The target is a DUF3253 domain-containing protein from an unclassified Salinisphaera, possibly one domain of a longer chain. The binder is a nanobody, numbered here sequentially along the chain shown rather than in an antibody scheme.

The site poses an awkward chemical problem. Much of it is helix surface lined with small side chains: Ala37, Ala44, Ala47, Ala50 and Ala51, with Ser43 and Ser46 among them. These offer little to grip. Larger greasy residues, Leu4, Pro9, Ile10 and Val36, give a binder something to pack against, while Asp8 and Asp40 add negative charge. A binder has to cover the greasy parts closely and still satisfy the polar ones.

Target sequence: MSRLEDADPIIAAIRRLTGSRGPDRTCCPSEVARRVAADDWRSAMSAVRAAAVTLACRGEIDICRGGLTLDPEAPLRGPIRLRRRGC

Starting nanobody: QVQLVESGGGLVQAGGSLRLSCAASGITSSIKTMGWYRQAPGKERELVAGIYVGFGLTYYADSVKGRFTISRDNAKNTVYLQMNSLKPEDTAVYYCAAGRGDIVSFDYWGQGTQVTVSS

Co-folded model of the target and the binder:
């Protein structure tokens, strides 16, 4: 029933945080990283970004910068924000 | 390249215990996740347990929570699966997996080790 991705605690954390913020507010990847790795959060950042790409490719969230929705299949450079897809 | 070698499988009676090992060798510096999957005859491969090796986050399938423990030797690229209170439904081929990103996106797989739990 559950997909393998659904068991990933980082994916679960992104879903929870973006879900609680709703489609009108964003969160940053470091908020997710701090939830799963606490003081060691910097070591989790690449995994958080990868999980965000997975969810964005599935249409569950948007990855944003400066108010623009980014293409999750293109290289993501620089700071990003995460948002639940509203439509 | 990364090679994964599992060991520790076998036949055990229900209620018993086994400890599986998975040794990673090769270019292991890129590995960020390791985990255990299993596949019973006629079923799809399913995640059993996983660990993010850099920051130590672990998690388990609901069916094994409280009975199985994944751990890692900090000095080696070896992960373990301690399996306690084994049930016949735990019978499967157990695979070690490793990846460079998250625990559901694995790049490397072992050959598998059979675990058979008799009633």
């Amino acid at each position: 029933m559950s997909r393998l991705e659904d068991a990933d605690p980082i994916i679960a954390a992104i879903r929870r945080l973006t879900g609680s913020r709703g489609p009108d507010r964003t969160c940053c990847p470091s908020e997710v990283a701090r939830r799963v790795a606490a003081d060691d959060w910097r070591s989790a950042m690449s995994a958080v970004r990868a999980a965000a790409v997975t969810l964005a490719c599935r249409g569950e969230i948007d990855i944003c910068r400066g108010g623009l929705t980014l293409d999750p299949e293109a290289p993501l450079r620089g700071p990003i924000r995460l948002r639940r897809r509203g439509c | 390249q990364v090679q994964l070698v599992e060991s520790g499988g076998g036949l055990v009676q229900a209620g018993g215990s086994l400890r599986l090992s998975c040794a990673a060798s090769g270019i292991t510096s890129s590995i960020k996740t390791m985990g255990w999957y299993r596949q019973a005859p006629g079923k799809e491969r399913e995640l059993v347990a996983g660990i993010y090796v850099g920051f130590g986050l672990t998690y388990y399938a609901d069916s094994v929570k409280g009975r199985f423990t994944i751990s890692r030797d900090n000095a080696k690229n070896t992960v373990y699966l301690q399996m306690n209170s084994l049930k016949p439904e735990d019978t499967a081929v157990y695979y070690c997996a490793a990846g460079r990103g998250d625990i559901v996106s694995f790049d490397y797989w072992g050959q598998g080790t059979q675990v058979t739990v008799s009633s």

In the starting model, CDR2 does most of the work. Tyr52 hydrogen-bonds to target Asp8 and packs on Ile10, Phe55 sits over Ile10, Ala37, Ser43 and Ala44, Leu57 covers Pro9 and Val36, and Tyr59 rests on Pro9. Framework Tyr37 and CDR3 Val104 both touch Leu4. Treat every structure and binding effect on this page as computed, not measured; whether any of these designs really binds is unknown. The starting nanobody is the first current lead.

## Round 1: Tyr52 to Glu

Relative to the current lead, Tyr52 to Glu is predicted to make the nanobody a poorer binder of the target. The lead stays as it is. Tyr52, in CDR2, pairs a hydrogen bond to target Asp8 with packing on Ile10. The model gives Glu52 no reliable placement, so its new contacts can't be read. A likely reason is charge: Glu brings a negative group towards an aspartate and gives up the aromatic ring.

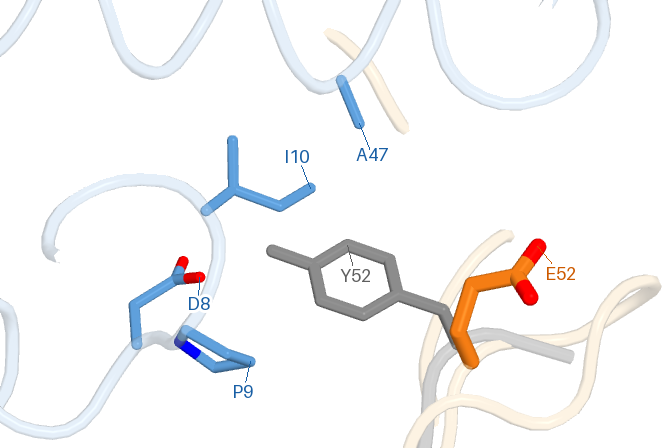
Tyr52 (gray) and its replacement Glu52 (orange), laid onto the earlier design's pose, near target Asp8, Pro9, Ile10 and Ala47 (blue). These views use one predicted model apiece and draw its polar contacts as dashes; the text goes by what most predictions agree on, which may be fewer bonds.

## Round 2: Asp102 to Glu

Relative to the current lead, Asp102 to Glu probably binds better, according to the prediction, and Glu102 is carried forward. Asp102, in CDR3, has only marginal contact with target Asp8, Ala50 and Ala51. Glu102 hydrogen-bonds to Ser46 and packs on Ser46 and Ala50. Nearby, Phe106 gains contact with Leu4 while Tyr37 loses it. The extra length of Glu, with the same charge, probably lets the acid reach a serine it can pair with.

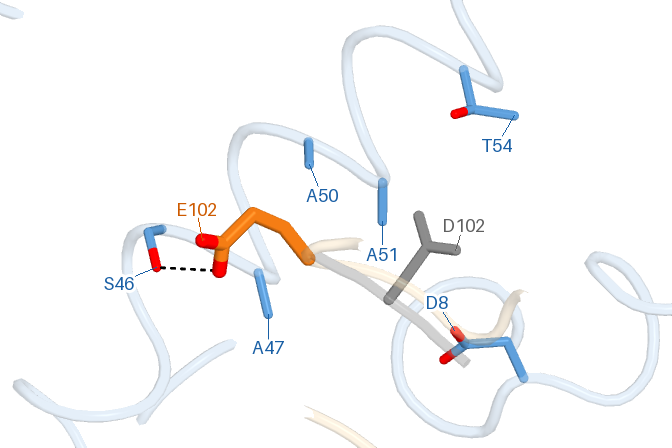
Asp102 (gray) and Glu102 (orange) near target Asp8, Ser46, Ala47, Ala50, Ala51 and Thr54 (blue).

## Round 3: Gly54 to Arg, Phe55 to Thr, Phe106 to Leu

With these three mutations together, target engagement is predicted to be reduced relative to the current lead, and none is kept. In CDR2, Gly54 only grazes target Asp40, whereas Arg54 hydrogen-bonds to the backbone of Ser43. Next to it, Phe55 packs on Ile10, Ala37, Ser43, Ala44 and Ala47; Thr55 keeps only Ser43. In CDR3, Leu106 holds the Leu4 contact of Phe106 and adds Glu5. Tyr37 gains Leu4 and Leu47 gains Ala7, but Leu57 loses Pro9 and Val104 loses Leu4. The smaller, more polar Thr55 may account for much of the loss, though the round cannot separate the three.

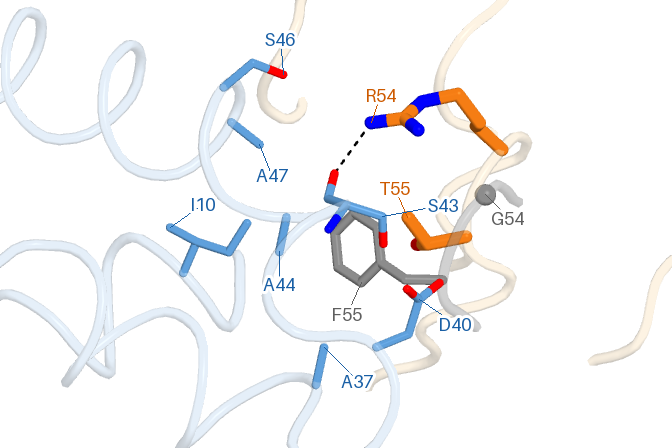
Gly54 and Phe55 (gray) and their replacements Arg54 and Thr55 (orange) near target Ile10, Ala37, Asp40, Ser43, Ala44, Ser46 and Ala47 (blue).

## Round 4: Tyr52 to Asn, Ser105 to Tyr, Phe106 to Ala

It would seem that this trio leaves predicted affinity for the target much lower, so the current lead is unchanged. In the lead, Tyr52 hydrogen-bonds to Asp8 and packs on Pro9 and Ile10, Ser105 is at the edge of Leu4, and Phe106 packs on Leu4. None of the three new side chains settles into a dependable position. Two of them, Asn52 and Ala106, are much smaller than the rings they replace, which plausibly uncovers greasy surface, but the blame can't be divided.

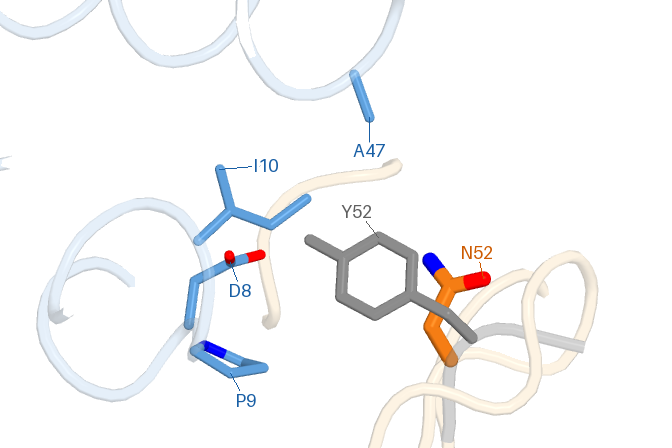
Tyr52 (gray) and Asn52 (orange) near target Asp8, Pro9, Ile10 and Ala47 (blue).

## Round 5: Tyr52 to Trp

Relative to the current lead, Tyr52 to Trp is predicted to make the nanobody a much poorer binder of the target, and Tyr52 remains. The position still bonds to Asp8 and packs on Pro9 and Ile10 before the change; afterwards the model has no trustworthy arrangement for Trp52. Trp is aromatic too, so a ring alone does not seem to be enough. Its larger size is a plausible obstacle.

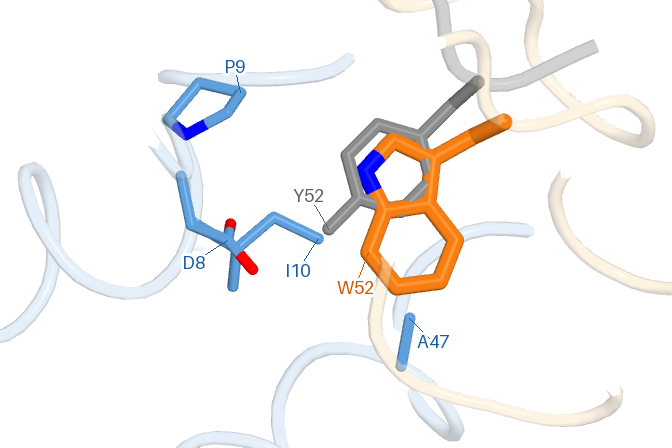
Tyr52 (gray) and Trp52 (orange) near target Asp8, Pro9, Ile10 and Ala47 (blue).

## Round 6: Glu102 to Trp

Relative to the current lead, Glu102 to Trp probably binds about the same, as modelled, and Glu102 stays in the lead. Glu102 hydrogen-bonds to target Ser46 and packs on Ser46 and Ala50. Trp102 gives up the hydrogen bond and Ala50, but packs on Ser46 and Ala47, while Tyr37 picks up Leu4. Greasy contact from the large ring may roughly pay for the lost polar one.

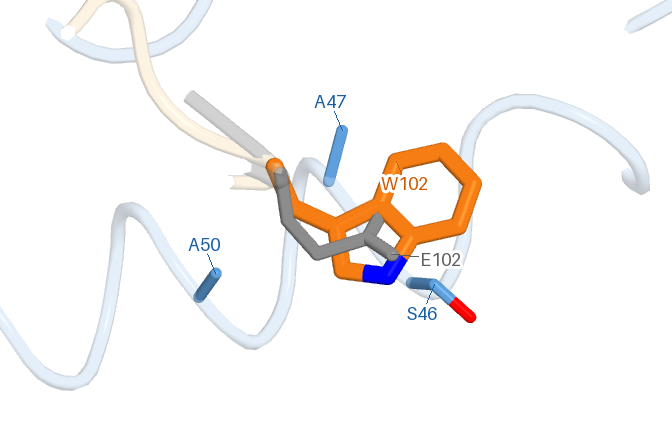
Glu102 (gray) and Trp102 (orange) near target Ser46, Ala47 and Ala50 (blue).

## Round 7: Glu102 to Leu

With Glu102 to Leu, target engagement is predicted to be comparable to the current lead, and the mutation is not carried forward. Leu102 swaps the Ser46 hydrogen bond and the Ser46 and Ala50 packing for contact with Ile11 and Ala51. Its neighbor Ile103 loses Ala50, Ala51 and Thr54 but makes a backbone hydrogen bond to Asp8. Tyr52 now also packs on Asp8, and Tyr59 on Ala7. Gains and losses appear to balance, as if this position tolerates either a polar or a greasy side chain.

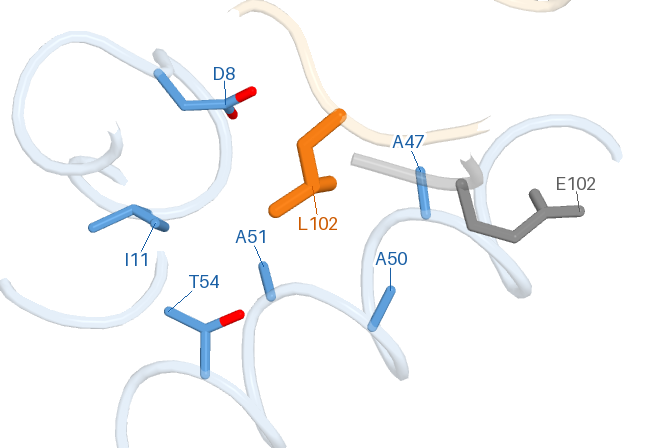
Glu102 (gray), from the old binder laid onto the new pose, and Leu102 (orange) near target Asp8, Ile11, Ala47, Ala50, Ala51 and Thr54 (blue).

## Round 8: Tyr52 to Ser

It would seem that Tyr52 to Ser leaves predicted affinity for the target much lower; the lead keeps Tyr52. Ser retains a hydroxyl but has no ring, and the model cannot place it with confidence. The likely cost is the packing that Tyr52 provides on Pro9 and Ile10, alongside its hydrogen bond to Asp8.

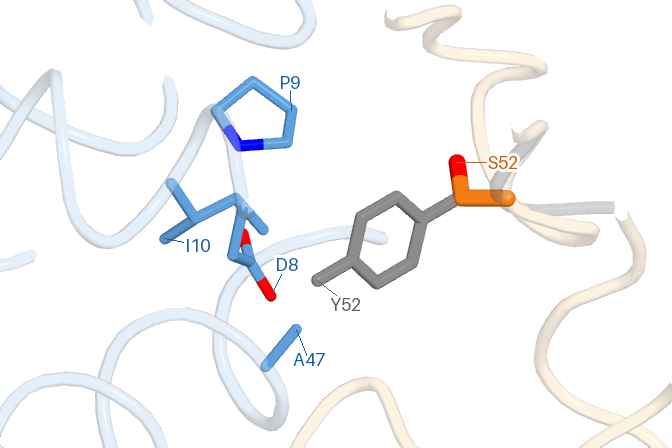
Tyr52 (gray) and Ser52 (orange), laid onto the earlier design's pose, near target Asp8, Pro9, Ile10 and Ala47 (blue).

## Round 9: Phe55 to Tyr

Relative to the current lead, Phe55 to Tyr is predicted to make the nanobody a much poorer binder of the target, so Phe55 stays. Phe55 packs on Ile10, Ala37, Ser43, Ala44 and Ala47, the broadest set of contacts in CDR2. No secure position emerges for Tyr55. The two side chains differ only by a hydroxyl, so the probable problem is a polar group brought into a mostly greasy patch.

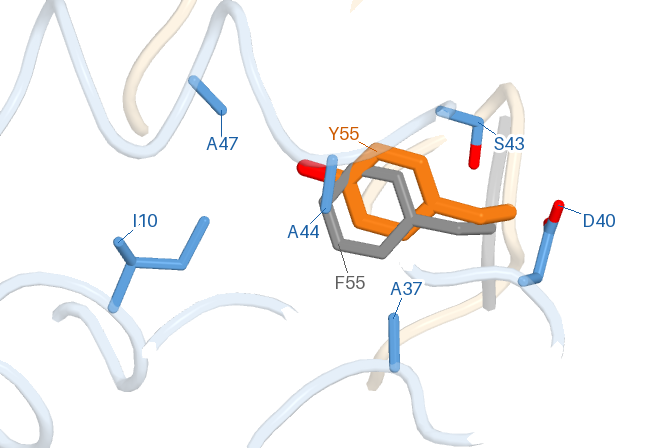
Phe55 (gray) and Tyr55 (orange) near target Ile10, Ala37, Asp40, Ser43, Ala44 and Ala47 (blue).

## Round 10: Gly54 to Lys, Ile103 to Thr, Val104 to Pro

Relative to the current lead, this combination probably binds better, by prediction, and all three mutations are carried forward. Lys54 packs on Ser43, where Gly54 merely brushes Asp40. Thr103 keeps the Ala50 contact of Ile103 but not Ala51 or Thr54. Pro104 still packs on Leu4 and Asp8, without the backbone hydrogen bond to Asp8 that Val104 makes. Elsewhere, Tyr52 adds packing on Asp8 and Ala47, and Tyr59 on Ala7. Those CDR2 gains may outweigh the CDR3 losses, but no single mutation can be credited.

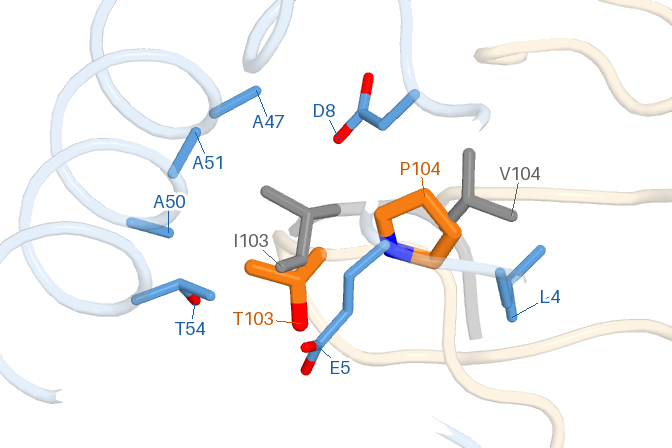
Ile103 and Val104 (gray) and their replacements Thr103 and Pro104 (orange) near target Leu4, Glu5, Asp8, Ala47, Ala50, Ala51 and Thr54 (blue).

## Round 11: Phe106 to Arg

With Phe106 to Arg, target engagement is predicted to be improved relative to the current lead, and Arg106 is carried forward. The contacts do not explain why: Phe106 packs on Leu4, and so does Arg106. One possibility is charge, since a positive side chain here lies near a stretch of the target rich in acids, including Glu5 and Asp8, though no direct pairing is seen.

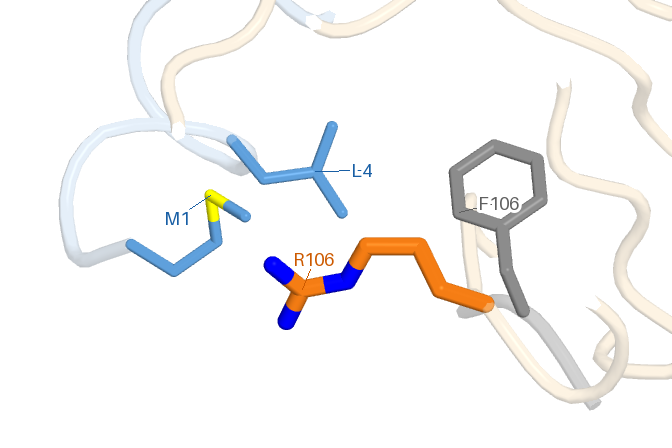
Phe106 (gray) and Arg106 (orange) near target Met1 and Leu4 (blue).

## Round 12: Tyr59 to Arg

It would seem that Tyr59 to Arg leaves predicted affinity for the target much lower, and the lead keeps Tyr59. In CDR2, Tyr59 packs on Pro9. Arg59 has no placement worth reading. Trading an aromatic ring for a charged chain probably weakens the cover over the proline, and the positive charge does not make up for it here.

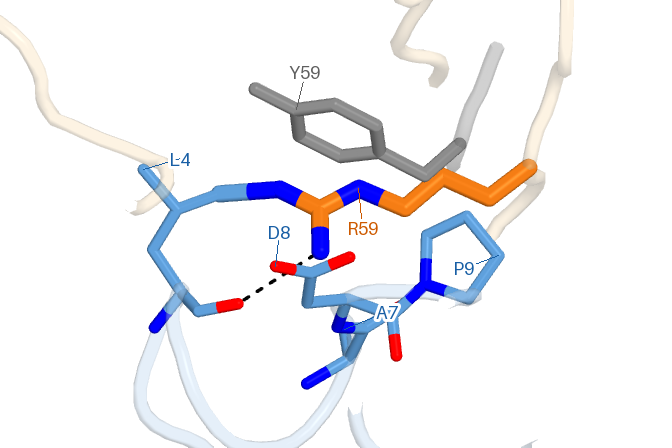
Tyr59 (gray) and Arg59 (orange) near target Leu4, Ala7, Asp8 and Pro9 (blue).

## Round 13: Phe55 to Tyr

This mutation returns on a lead that now also has Lys54, Thr103, Pro104 and Arg106. Relative to that lead, Phe55 to Tyr is predicted to make the nanobody a much poorer binder of the target, and it is not kept. This time the contacts can be read. Tyr55 hydrogen-bonds to the backbone of Ser43 and packs on Ser43 and Ala44, but loses Ile10, Ala37 and Ala47. Tyr37 gains Leu4 as Pro104 loses it. The new polar contact apparently fails to repay the lost greasy ones.

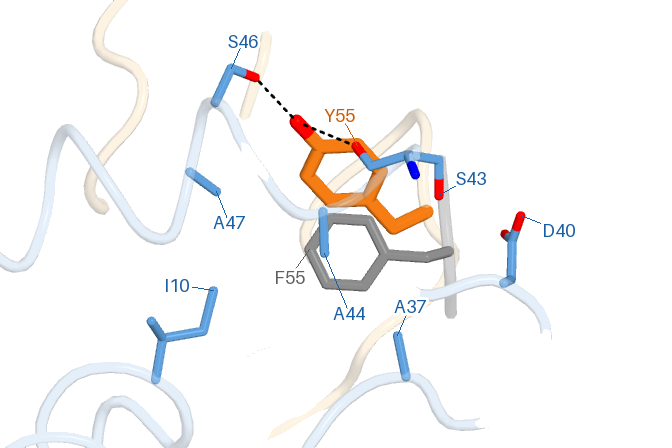
Phe55 (gray) and Tyr55 (orange) near target Ile10, Ala37, Asp40, Ser43, Ala44, Ser46 and Ala47 (blue).

## Round 14: Leu57 to Phe

Relative to the current lead, Leu57 to Phe probably binds much worse, as computed, so Leu57 stays. Leu57 packs on Pro9, Ile10 and Val36 at the end of the CDR2 contact. The model does not settle on a position for Phe57. Both side chains are greasy, so the larger size of the ring is the likelier difficulty.

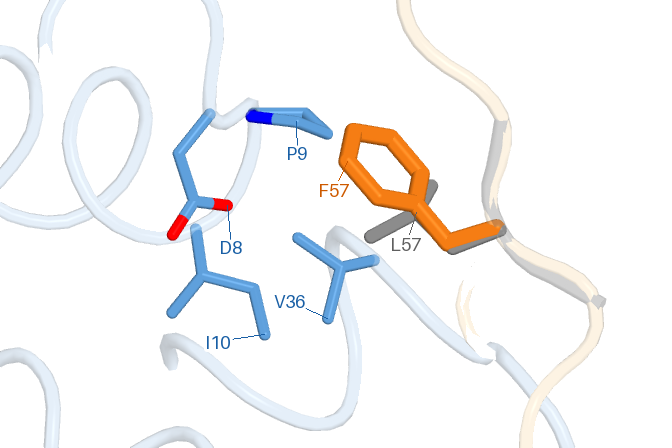
Leu57 (gray) and Phe57 (orange), laid onto the earlier design's pose, near target Asp8, Pro9, Ile10 and Val36 (blue).

## Round 15: Phe55 to Ile, Ser105 to Glu, Arg106 to Tyr

With these three mutations, target engagement is predicted to be greatly reduced relative to the current lead, and none is carried forward. Ile55 holds on to Ser43 and Ala44 but loses Ile10, Ala37 and Ala47. Glu105 finds no lasting partner on the target, and Tyr106 still packs on Leu4. Tyr59 gains Leu4, while Thr103 loses Ala51. Ile is greasy but smaller than Phe and not aromatic, which may explain the thinner cover; the loss of positive charge at 106 could also contribute.

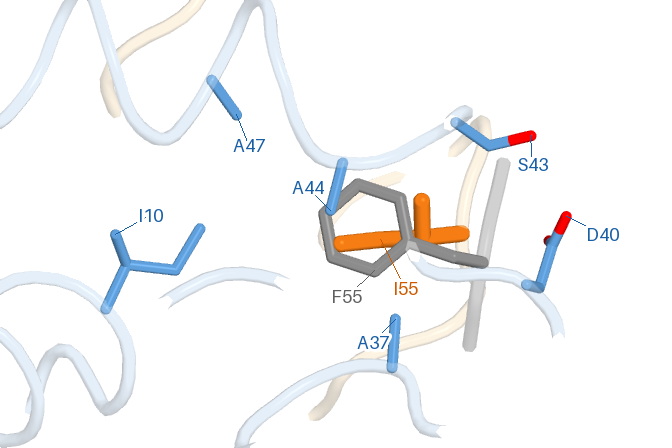
Phe55 (gray) and Ile55 (orange) near target Ile10, Ala37, Asp40, Ser43, Ala44 and Ala47 (blue).

## Round 16: Tyr52 to Glu, Phe55 to Val, Thr103 to Arg

It would seem that this set leaves predicted affinity for the target much lower, and the current lead stands. Before the change, Tyr52 bonds to Asp8 and packs on Asp8, Ile10 and Ala47; Phe55 covers its five residues; and Thr103 packs on Ala50 and Ala51. None of the replacements has a position firm enough to interpret. Losing two aromatic rings at once is a plausible cause, with bulky, charged Arg103 against alanines another, but the shares are unknown.

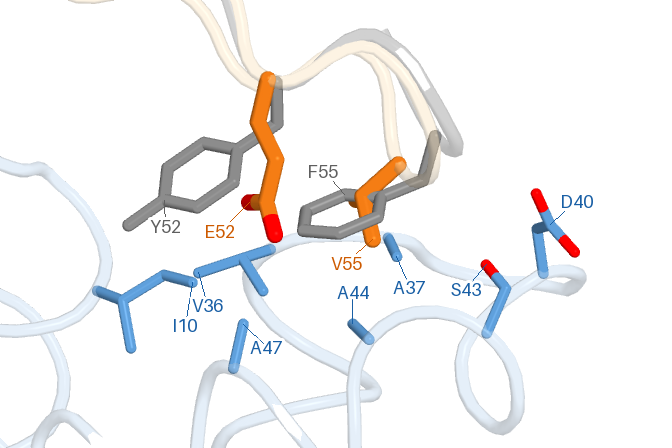
Tyr52 and Phe55 (gray) and their replacements Glu52 and Val55 (orange), laid onto the earlier design's pose, near target Ile10, Val36, Ala37, Asp40, Ser43, Ala44 and Ala47 (blue).

## Where the lead ends up

The best design is the lead from round 11. It differs from the starting nanobody by Gly54 to Lys, Asp102 to Glu, Ile103 to Thr, Val104 to Pro and Phe106 to Arg. It is predicted to bind far better than the start, with moderate confidence in the modelled interface.

Final nanobody: QVQLVESGGGLVQAGGSLRLSCAASGITSSIKTMGWYRQAPGKERELVAGIYVKFGLTYYADSVKGRFTISRDNAKNTVYLQMNSLKPEDTAVYYCAAGRGETPSRDYWGQGTQVTVSS

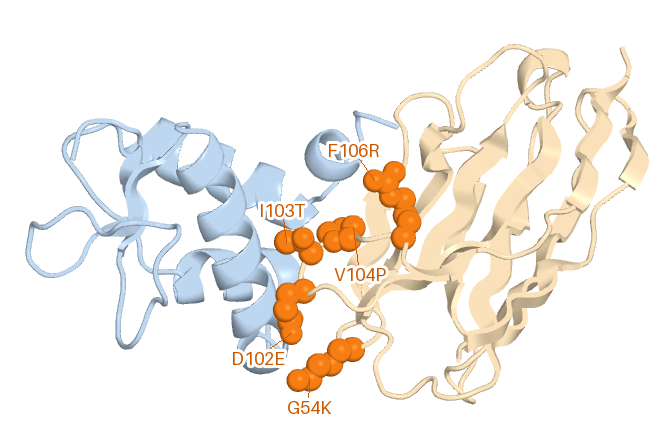
The whole final complex, with the target in pale blue, the nanobody in pale orange and the side chains that differ from the start as orange spheres.

## What this target wants from a binder

The predictions favor a CDR2 that keeps its greasy and aromatic core. Position 52 wants Tyr, which combines a hydrogen bond to target Asp8 with packing on Ile10; Glu, Trp and Ser each do worse alone, and Asn does worse in company. Position 55 wants Phe over Ile10 and the small helix residues. Tyr fails there twice on its own, and Thr, Ile and Val appear only in losing combinations. Leu57 and Tyr59 suit the surface around Pro9, where Phe57 and Arg59 are predicted to be much worse.

CDR3 looks more adaptable. At 102, Glu is favored over Asp, yet Trp and Leu come out about level with Glu, so the Ser46 hydrogen bond seems useful rather than essential. At 106, Arg is favored over Phe, for reasons the contacts leave open. Lys54, Thr103 and Pro104 are favored as a group, and their separate worth is untested.

The things to avoid are shrinking or adding polarity to Phe55, replacing Tyr52, and assuming that a new hydrogen bond will pay for lost greasy contact. Positive charge is no general remedy either: it is favored at 106 but not at 59.